# Reading a nanobody interface, substitution by substitution

The starting design is a nanobody set against a mostly helical face of a bacterial colicin D immunity protein domain-containing protein. All structures and effects described here are computed rather than measured.

Target: MNLSKKYQELIVLLTQFLNGTLDADVLQKFVWEIIDYFSSAEKRDLPPVEEFEKVFWYVVWEVQHLATEDHLDDGTAQRELKEALAFLKGERSFPEEYIGRRP

Starting design: QVQLVESGGGLVQSGDSLRLSCTASGRISSDSLIGWYRQAPGKRRELVADIILQNVLDYADSVKGRFTISRDNTKDTVYLQMNSLKPEDTAVYYCNALILEELKRYWGKGTQVTVSS

In silico complex, binder last:
């Protein structure tokens, strides 16, 4: 699994979701498959942690959390996801106190 | 290293159209985001429009239906067609590129757009 490519895909899918052109199920499935892959693999078989991963995993967990609570379409969730997209795009500084770890 | 050069700004009247151009020097891969941000006096810089990778478009709500972003793939040039301009569109418009291979963002110097009523 190439996380750099998944990072690019996450930007695309999240943009499409926030624009109303992507079903929530598609976004939820995308993040779940990434989480499942990393949860199932032996640590030695996983690639080294990369610099972009903190932001990536923060956003993956936010999407997963909101999806499991069936809140993806809430106004508050939409604002949180717009902020998450801004972090991925480097439009806002990612706070050092925020956590983004592999499963 | 990428340099971005904007052109096409100016003073126009409410209801007019204007076309901004941004030409990149240096290499812009297909795995990039390129687009336009604007900053009005006393306000934060905000997204106007992006082309994400090759063809996923994102627009600020305030410009949807009036502005169109496009790309000439043969010239490393991105355009912003701004129709039905309003005084609220007055700002410095910045070209921006995010090179995802580097996770590095490049900014142009900006071009002023002023819309009088």
């Amino acid at each position: 699994m190439n996380l750099s490519k998944k990072y690019q895909e996450l930007i695309v899918l999240l943009t499409q979701f926030l624009n109303g052109t992507l079903d929530a199920d598609v976004l939820q499935k995308f993040v779940w498959e990434i989480i499942d892959y990393f949860s199932s693999a032996e640590k030695r078989d996983l690639p080294p942690v990369e610099e972009f991963e903190k932001v990536f995993w923060y956003v993956v967990w936010e999407v997963q959390h909101l999806a499991t609570e069936d809140h993806l379409d809430d106004g508050t969730a939409q604002r949180e996801l717009k902020e998450a997209l801004a972090f991925l795009k480097g439009e806002r500084s990612f706070p050092e106190e925020y956590i983004g770890r592999r499963p | 290293q990428v340099q971005l050069v904007e052109s096409g700004g100016g003073l126009v009247q409410s209801g007019d159209s204007l076309r901004l151009s941004c030409t990149a020097s240096g290499r812009i891969s297909s795995d990039s985001l390129i687009g336009w941000y604007r900053q009005a006096p006393g306000k934060r810089r905000e997204l106007v429009a992006d082309i994400i990778l090759q063809n996923v478009l994102d627009y600020a709500d305030s410009v949807k239906g009036r502005f169109t972003i496009s790309r000439d793939n043969t010239k490393d040039t991105v355009y912003l067609q701004m129709n039905s301009l309003k005084p609220e569109d007055t700002a410095v418009y910045y070209c921006n590129a995010l090179i995802l291979e580097e996770l590095k963002r490049y900014w142009g110097k900006g071009t002023q757009v002023t819309v009088s009523s």

Numbering is sequential along each chain, with no antibody scheme applied. The binder's CDR2 lies along the target helix bearing Ile11, Val12, Thr15 and Gln16, while CDR3 reaches Gln8 and Phe52. On another helix, target Lys89 meets binder Leu33, Asp50, Asp58, Leu98 and Arg105. Binder framework residue Tyr37 hydrogen-bonds to target Glu91, in the adjoining loop.

Each step is compared with the parent sequence, the best design so far.

## Step 1: Leu100Met

Does Leu100Met in CDR3 improve binding?

Prediction: No, it is neither better nor worse. Leucine rests against target Gln8, and methionine also reaches Tyr7. Exchanging one medium-sized hydrophobic side chain for another apparently matters little here. The parent sequence stands.

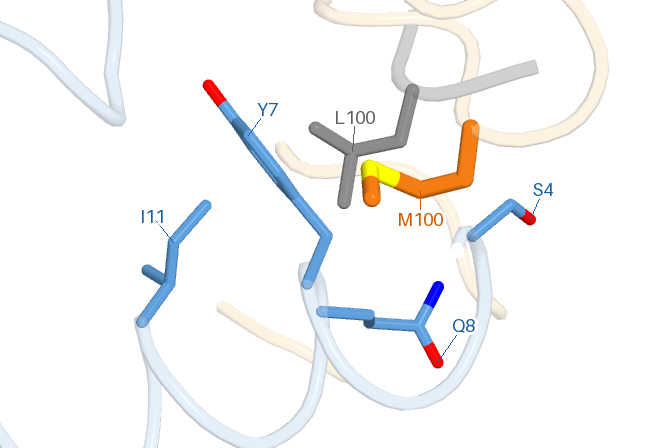
Leu100Met near target Ser4, Tyr7, Gln8 and Ile11, with the old side chain gray, the new one orange and target residues blue. In every panel, a dashed line is a polar contact in that particular model; the text counts only contacts that most of the models share.

## Step 2: Ile52Arg and Asp58Thr

How do Ile52Arg and Asp58Thr, both in CDR2, change binding?

Prediction: They erode it. In the parent sequence, Ile52 contacts target Ile11 and Thr15, while Asp58 touches Thr15 and forms a salt bridge with Lys89. The variant cannot be placed reliably and is dropped. Either a charge on a largely nonpolar patch or the removal of an acid could be responsible.

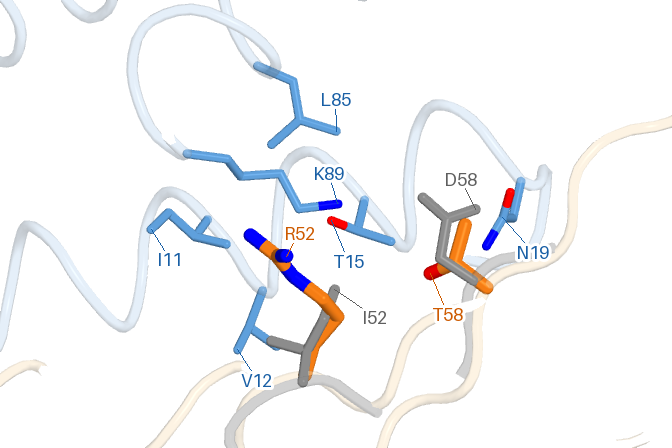
Ile52Arg and Asp58Thr overlaid on the earlier pose, near target Ile11, Val12, Thr15 and Lys89.

## Step 3: Leu57Thr

Is binding up, down or flat after Leu57Thr in CDR2?

Prediction: Up, by a lot. Leucine only grazes target Asn19, whereas Thr57 makes a backbone hydrogen bond to it. Binder Ile52 and Val56 gain target Val12, Leu100 gains Tyr7, and Asp50 no longer sits close to the like-charged Glu91. Binder Tyr37 loses its hydrogen bond to Glu91, and Ile52 leaves Thr15.

Because the new bond involves the backbone, threonine may act indirectly, letting the loop settle differently. This variant becomes the parent sequence.

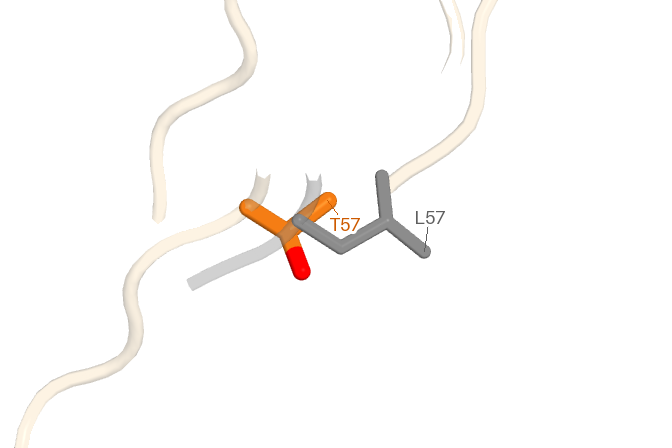
Leu57Thr, with no target residue near enough to be drawn.

## Step 4: Asp31Ser

Is Asp31Ser in CDR1 an improvement?

Prediction: No, binding is about the same. Both side chains lie against target Gln8, a contact that seems not to need a charge. Asp31 stays.

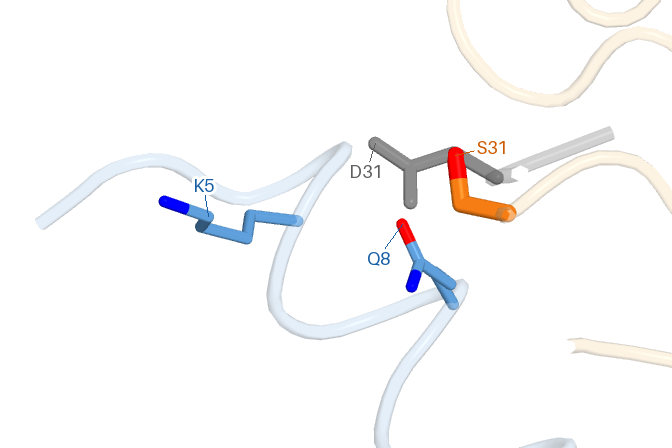
Asp31Ser beside target Lys5 and Gln8.

## Step 5: Asp50Arg

What does Asp50Arg in CDR2 do to binding?

Prediction: It erodes binding severely. Asp50 forms a salt bridge with target Lys89, and with arginine the model finds no dependable arrangement. A long, positive side chain facing lysine probably brings both repulsion and crowding. Asp50 is retained.

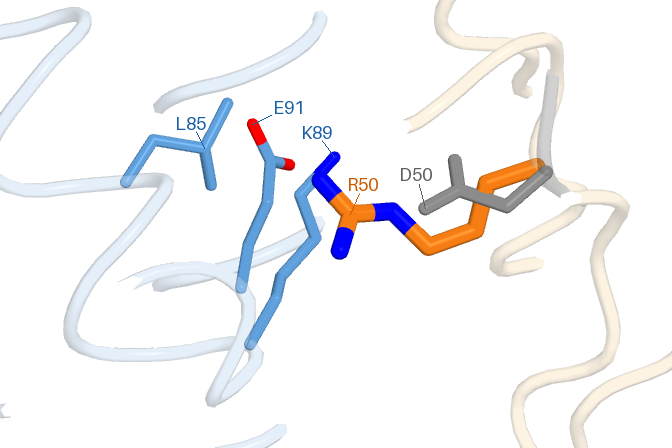
Asp50Arg overlaid on the earlier pose, near target Leu85, Lys89 and Glu91.

## Step 6: Leu100Phe

Up, down or flat: where does Leu100Phe in CDR3 take binding?

Prediction: Sharply up. Phenylalanine touches the same target residues as leucine: Tyr7, Gln8 and Ile11. Nearby, binder Leu103 gains target Ser4 and Arg105 gains Gly90, while Asp31 leaves Gln8. A broad, rigid ring plausibly covers this patch better than leucine or the flexible methionine tried on the starting design. Phe100 joins the parent sequence.

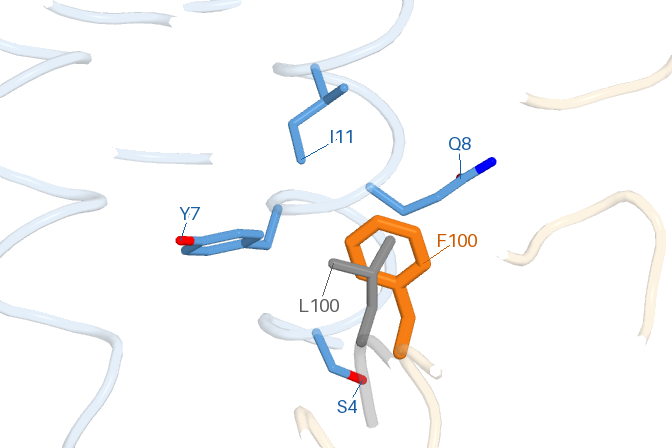
Leu100Phe against target Ser4, Tyr7, Gln8 and Ile11.

## Step 7: Leu33Gly

Does Leu33Gly in CDR1 improve binding?

Prediction: No, it is a large regression. Leu33 leans on target Lys89, whose long hydrocarbon stem can accept a nonpolar neighbor. The glycine variant has no trustworthy pose, perhaps because removing the side chain leaves a gap and loosens the backbone. It is discarded.

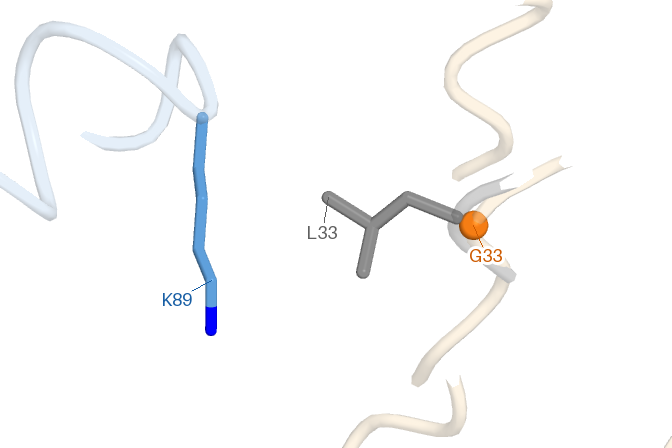
Leu33Gly beside target Lys89.

## Step 8: Leu33Trp

How does Leu33Trp, at the same CDR1 position, change binding?

Prediction: It erodes binding badly. Leucine's contact with target Lys89 again gives way to an uncertain pose. Tryptophan is hydrophobic but probably too bulky. Together with glycine, it suggests a space of fairly strict size, and Leu33 stays.

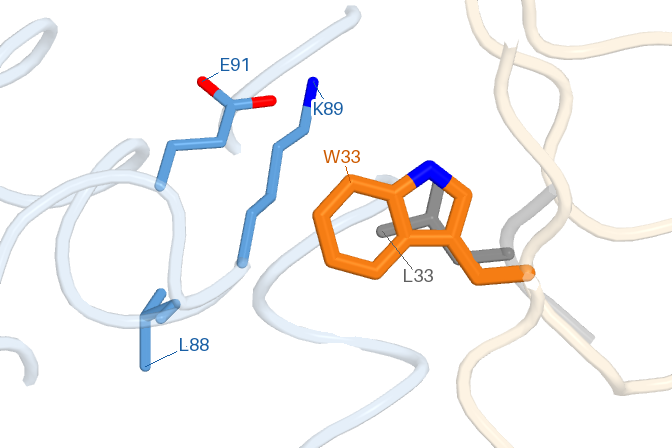
Leu33Trp near target Leu88, Lys89 and Glu91.

## Step 9: Ile52Leu and Leu98Val

Is binding up, down or flat after Ile52Leu in CDR2 and Leu98Val in CDR3?

Prediction: Far down. Ile52 contacts target Gln8 and Val12, but leucine meets Ile11 instead. Position 98 goes from brushing Ile11 and Leu88 to brushing Lys89. Binder Leu53 also loses target Val12, and Val56 loses Gln16. Altered branching at 52 may unseat CDR2, although the two substitutions cannot be separated. Neither is kept.

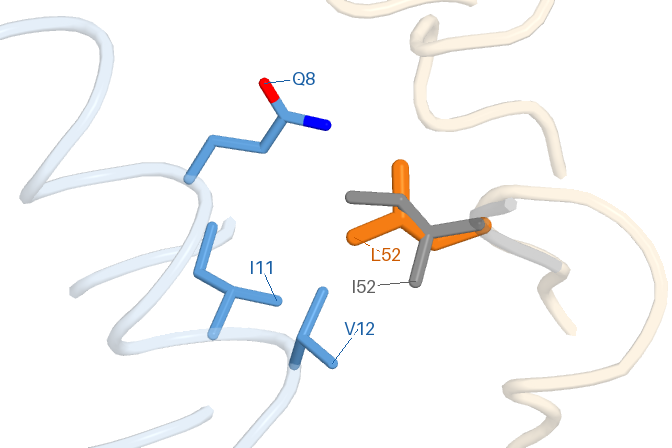
Ile52Leu near target Gln8, Ile11 and Val12.

## Step 10: Asp58Glu

Does Asp58Glu in CDR2 represent an improvement?

Prediction: No, a regression. Both acids form a salt bridge with target Lys89, but the longer glutamate also approaches target Glu91. Repulsion between these negative charges is a likely cost, and Asp58 remains.

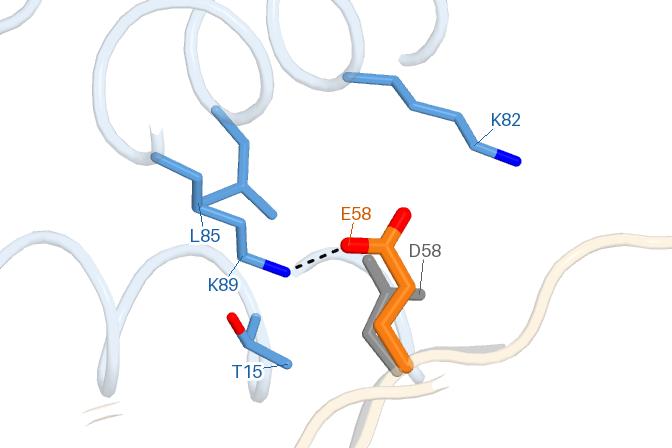
Asp58Glu near target Thr15, Lys82, Leu85 and Lys89.

## Step 11: Arg105Tyr

Briefly, how does Arg105Tyr in CDR3 affect binding?

Prediction: It leaves binding much as it is. Arginine hydrogen-bonds to the backbone of target Lys89 and touches Gly90. Tyrosine bonds to the backbone of Leu88, Lys89 and Gly90 and lies against the latter two. These contacts do not explain why no gain follows. The parent sequence is unchanged.

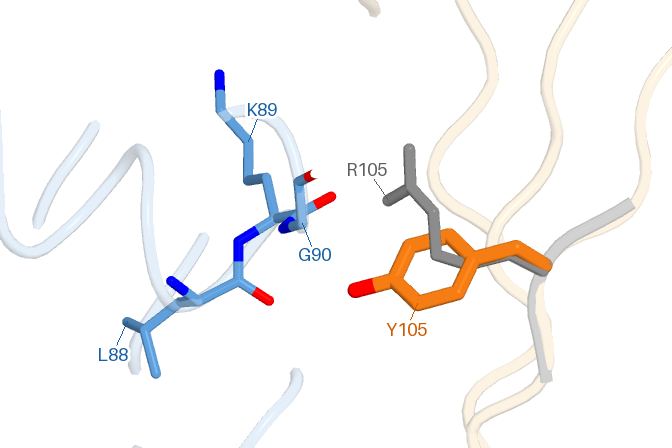
Arg105Tyr beside target Leu88, Lys89 and Gly90.

## Step 12: Leu103Met and Arg105His

Up, down or flat: what follows Leu103Met and Arg105His in CDR3?

Prediction: Up. Methionine keeps leucine's contacts with target Ser4, Tyr7 and Phe52. Histidine keeps the hydrogen bond to the Lys89 backbone but lets go of Gly90. A more pliable side chain at 103, or less positive charge near Lys89, might help, but the contacts show no clear cause and neither substitution is tested alone. Both enter the parent sequence.

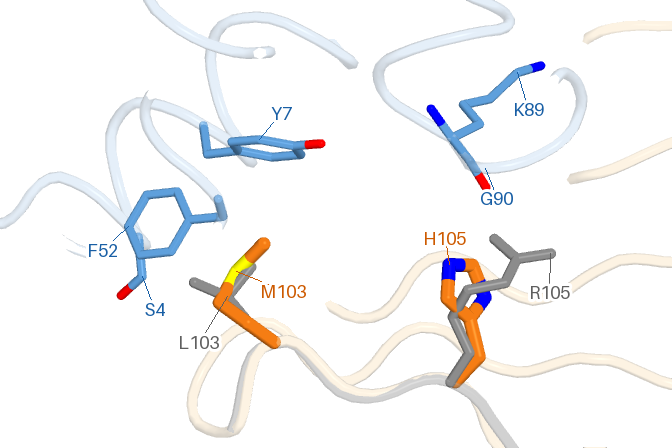
Leu103Met and Arg105His near target Ser4, Tyr7, Phe52, Lys89 and Gly90.

## Step 13: Asp50Glu

Does Asp50Glu in CDR2 improve binding?

Prediction: No, it is a major regression. Glutamate preserves the packing and salt bridge with target Lys89 but comes close to the like-charged Glu91. Binder Thr57 also loses its backbone bond to target Asn19. Considering arginine's result too, position 50 appears to need both negative charge and short reach. Asp50 stays.

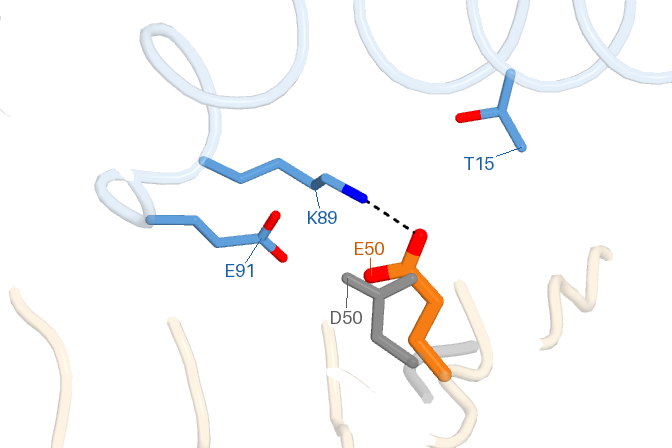
Asp50Glu near target Thr15, Lys89 and Glu91.

## Step 14: Asp58Leu and Leu98Tyr

What do Asp58Leu in CDR2 and Leu98Tyr in CDR3 do to binding?

Prediction: They erode it heavily. In this parent sequence, Asp58 forms salt bridges with target Lys82 and Lys89, whereas leucine merely skims Asn19 and Lys89. Position 98 trades faint contact with Ile11 and Leu88 for packing against Lys89 and Gly90.

Elsewhere, binder Phe100 shifts from target Ile11 to Ser4 and Phe52, Val56 gains Val12 but loses Gln16, and Tyr37 leaves Glu91. The lost salt bridges, tyrosine's bulk or both could be responsible. The pair is dropped.

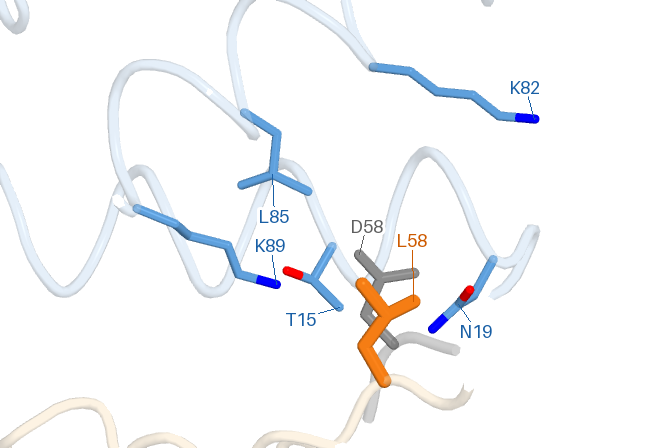
Asp58Leu near target Asn19, Lys82, Leu85 and Lys89.

## Step 15: Asp31Leu and Ile52Thr

Is binding up, down or flat after Asp31Leu in CDR1 and Ile52Thr in CDR2?

Prediction: Steeply down. Asp31 now has a salt bridge with target Lys5, which leucine exchanges for contact with Gln8. The smaller, more polar Thr52 keeps Val12 but loses Gln8. Binder Leu53 leaves target Val12 and Met103 leaves Ser4, while Asp58 gains Thr15 and Asp61 pairs with Lys82. Lost charge pairing and thinner packing are both plausible causes, and neither substitution is carried forward.

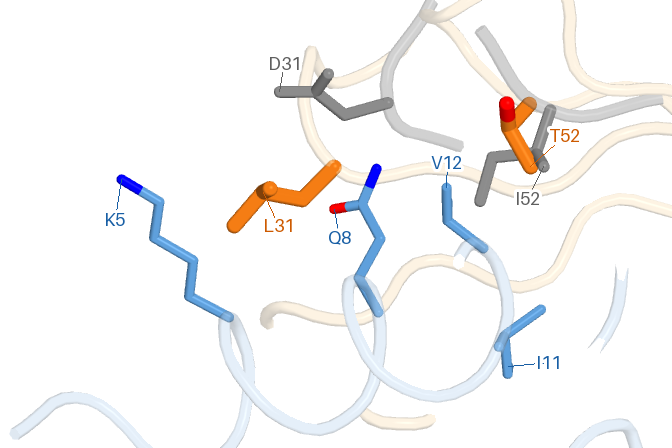
Asp31Leu and Ile52Thr near target Lys5, Gln8, Ile11 and Val12.

## Step 16: Leu33Pro

Is Leu33Pro in CDR1 an improvement?

Prediction: No, a large regression. Leucine contacts target Lys89, but proline holds no lasting contact with the target. Binder Asp50 also stops packing against Lys89, Ile52 loses Gln8, and Leu53 loses Val12. Proline's short reach and constrained backbone may disturb these neighbors. Leu33 is retained.

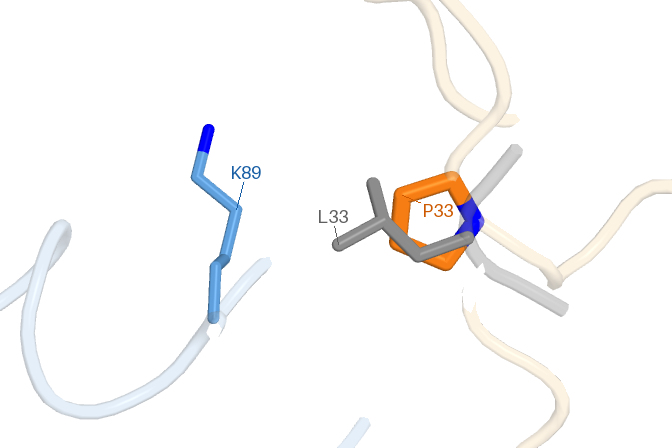
Leu33Pro beside target Lys89.

## The resulting design

The best design carries Leu57Thr, Leu100Phe, Leu103Met and Arg105His. It is predicted to bind far better than the starting design, and its interface is modelled with confidence.

Final sequence: QVQLVESGGGLVQSGDSLRLSCTASGRISSDSLIGWYRQAPGKRRELVADIILQNVTDYADSVKGRFTISRDNTKDTVYLQMNSLKPEDTAVYYCNALIFEEMKHYWGKGTQVTVSS

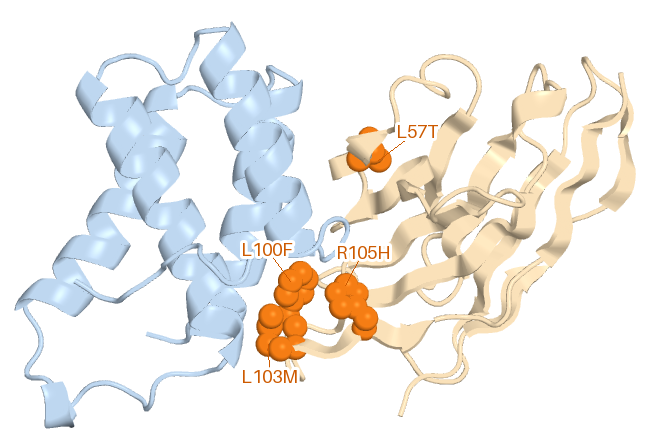
The final complex, with the target pale blue, the binder pale orange and side chains that differ from the start as orange spheres.

## What this target wants

Around target Lys89, the predictions favor short acids at binder positions 50 and 58, with Asp58 also reaching Lys82, and a medium-sized hydrophobic leucine at 33. Histidine at 105 bonds to the Lys89 backbone, although arginine and tyrosine can too.

Along the helix from target Ser4 to Asn19, they favor an aromatic ring at binder position 100 over Tyr7, Gln8 and Ile11, and threonine at 57, whose backbone meets Asn19. Binder Ile52, Leu53 and Val56 supply nonpolar packing along this helix, and Asp31 pairs with target Lys5. Met103 covers target Ser4, Tyr7 and Phe52, though its benefit is seen only together with His105.

The predictions argue against lengthening either acid toward target Glu91, placing a positive charge at binder position 50, and putting glycine, tryptophan or proline at 33. Replacing Ile52 or Leu98 also looks risky, but that evidence comes only from paired substitutions.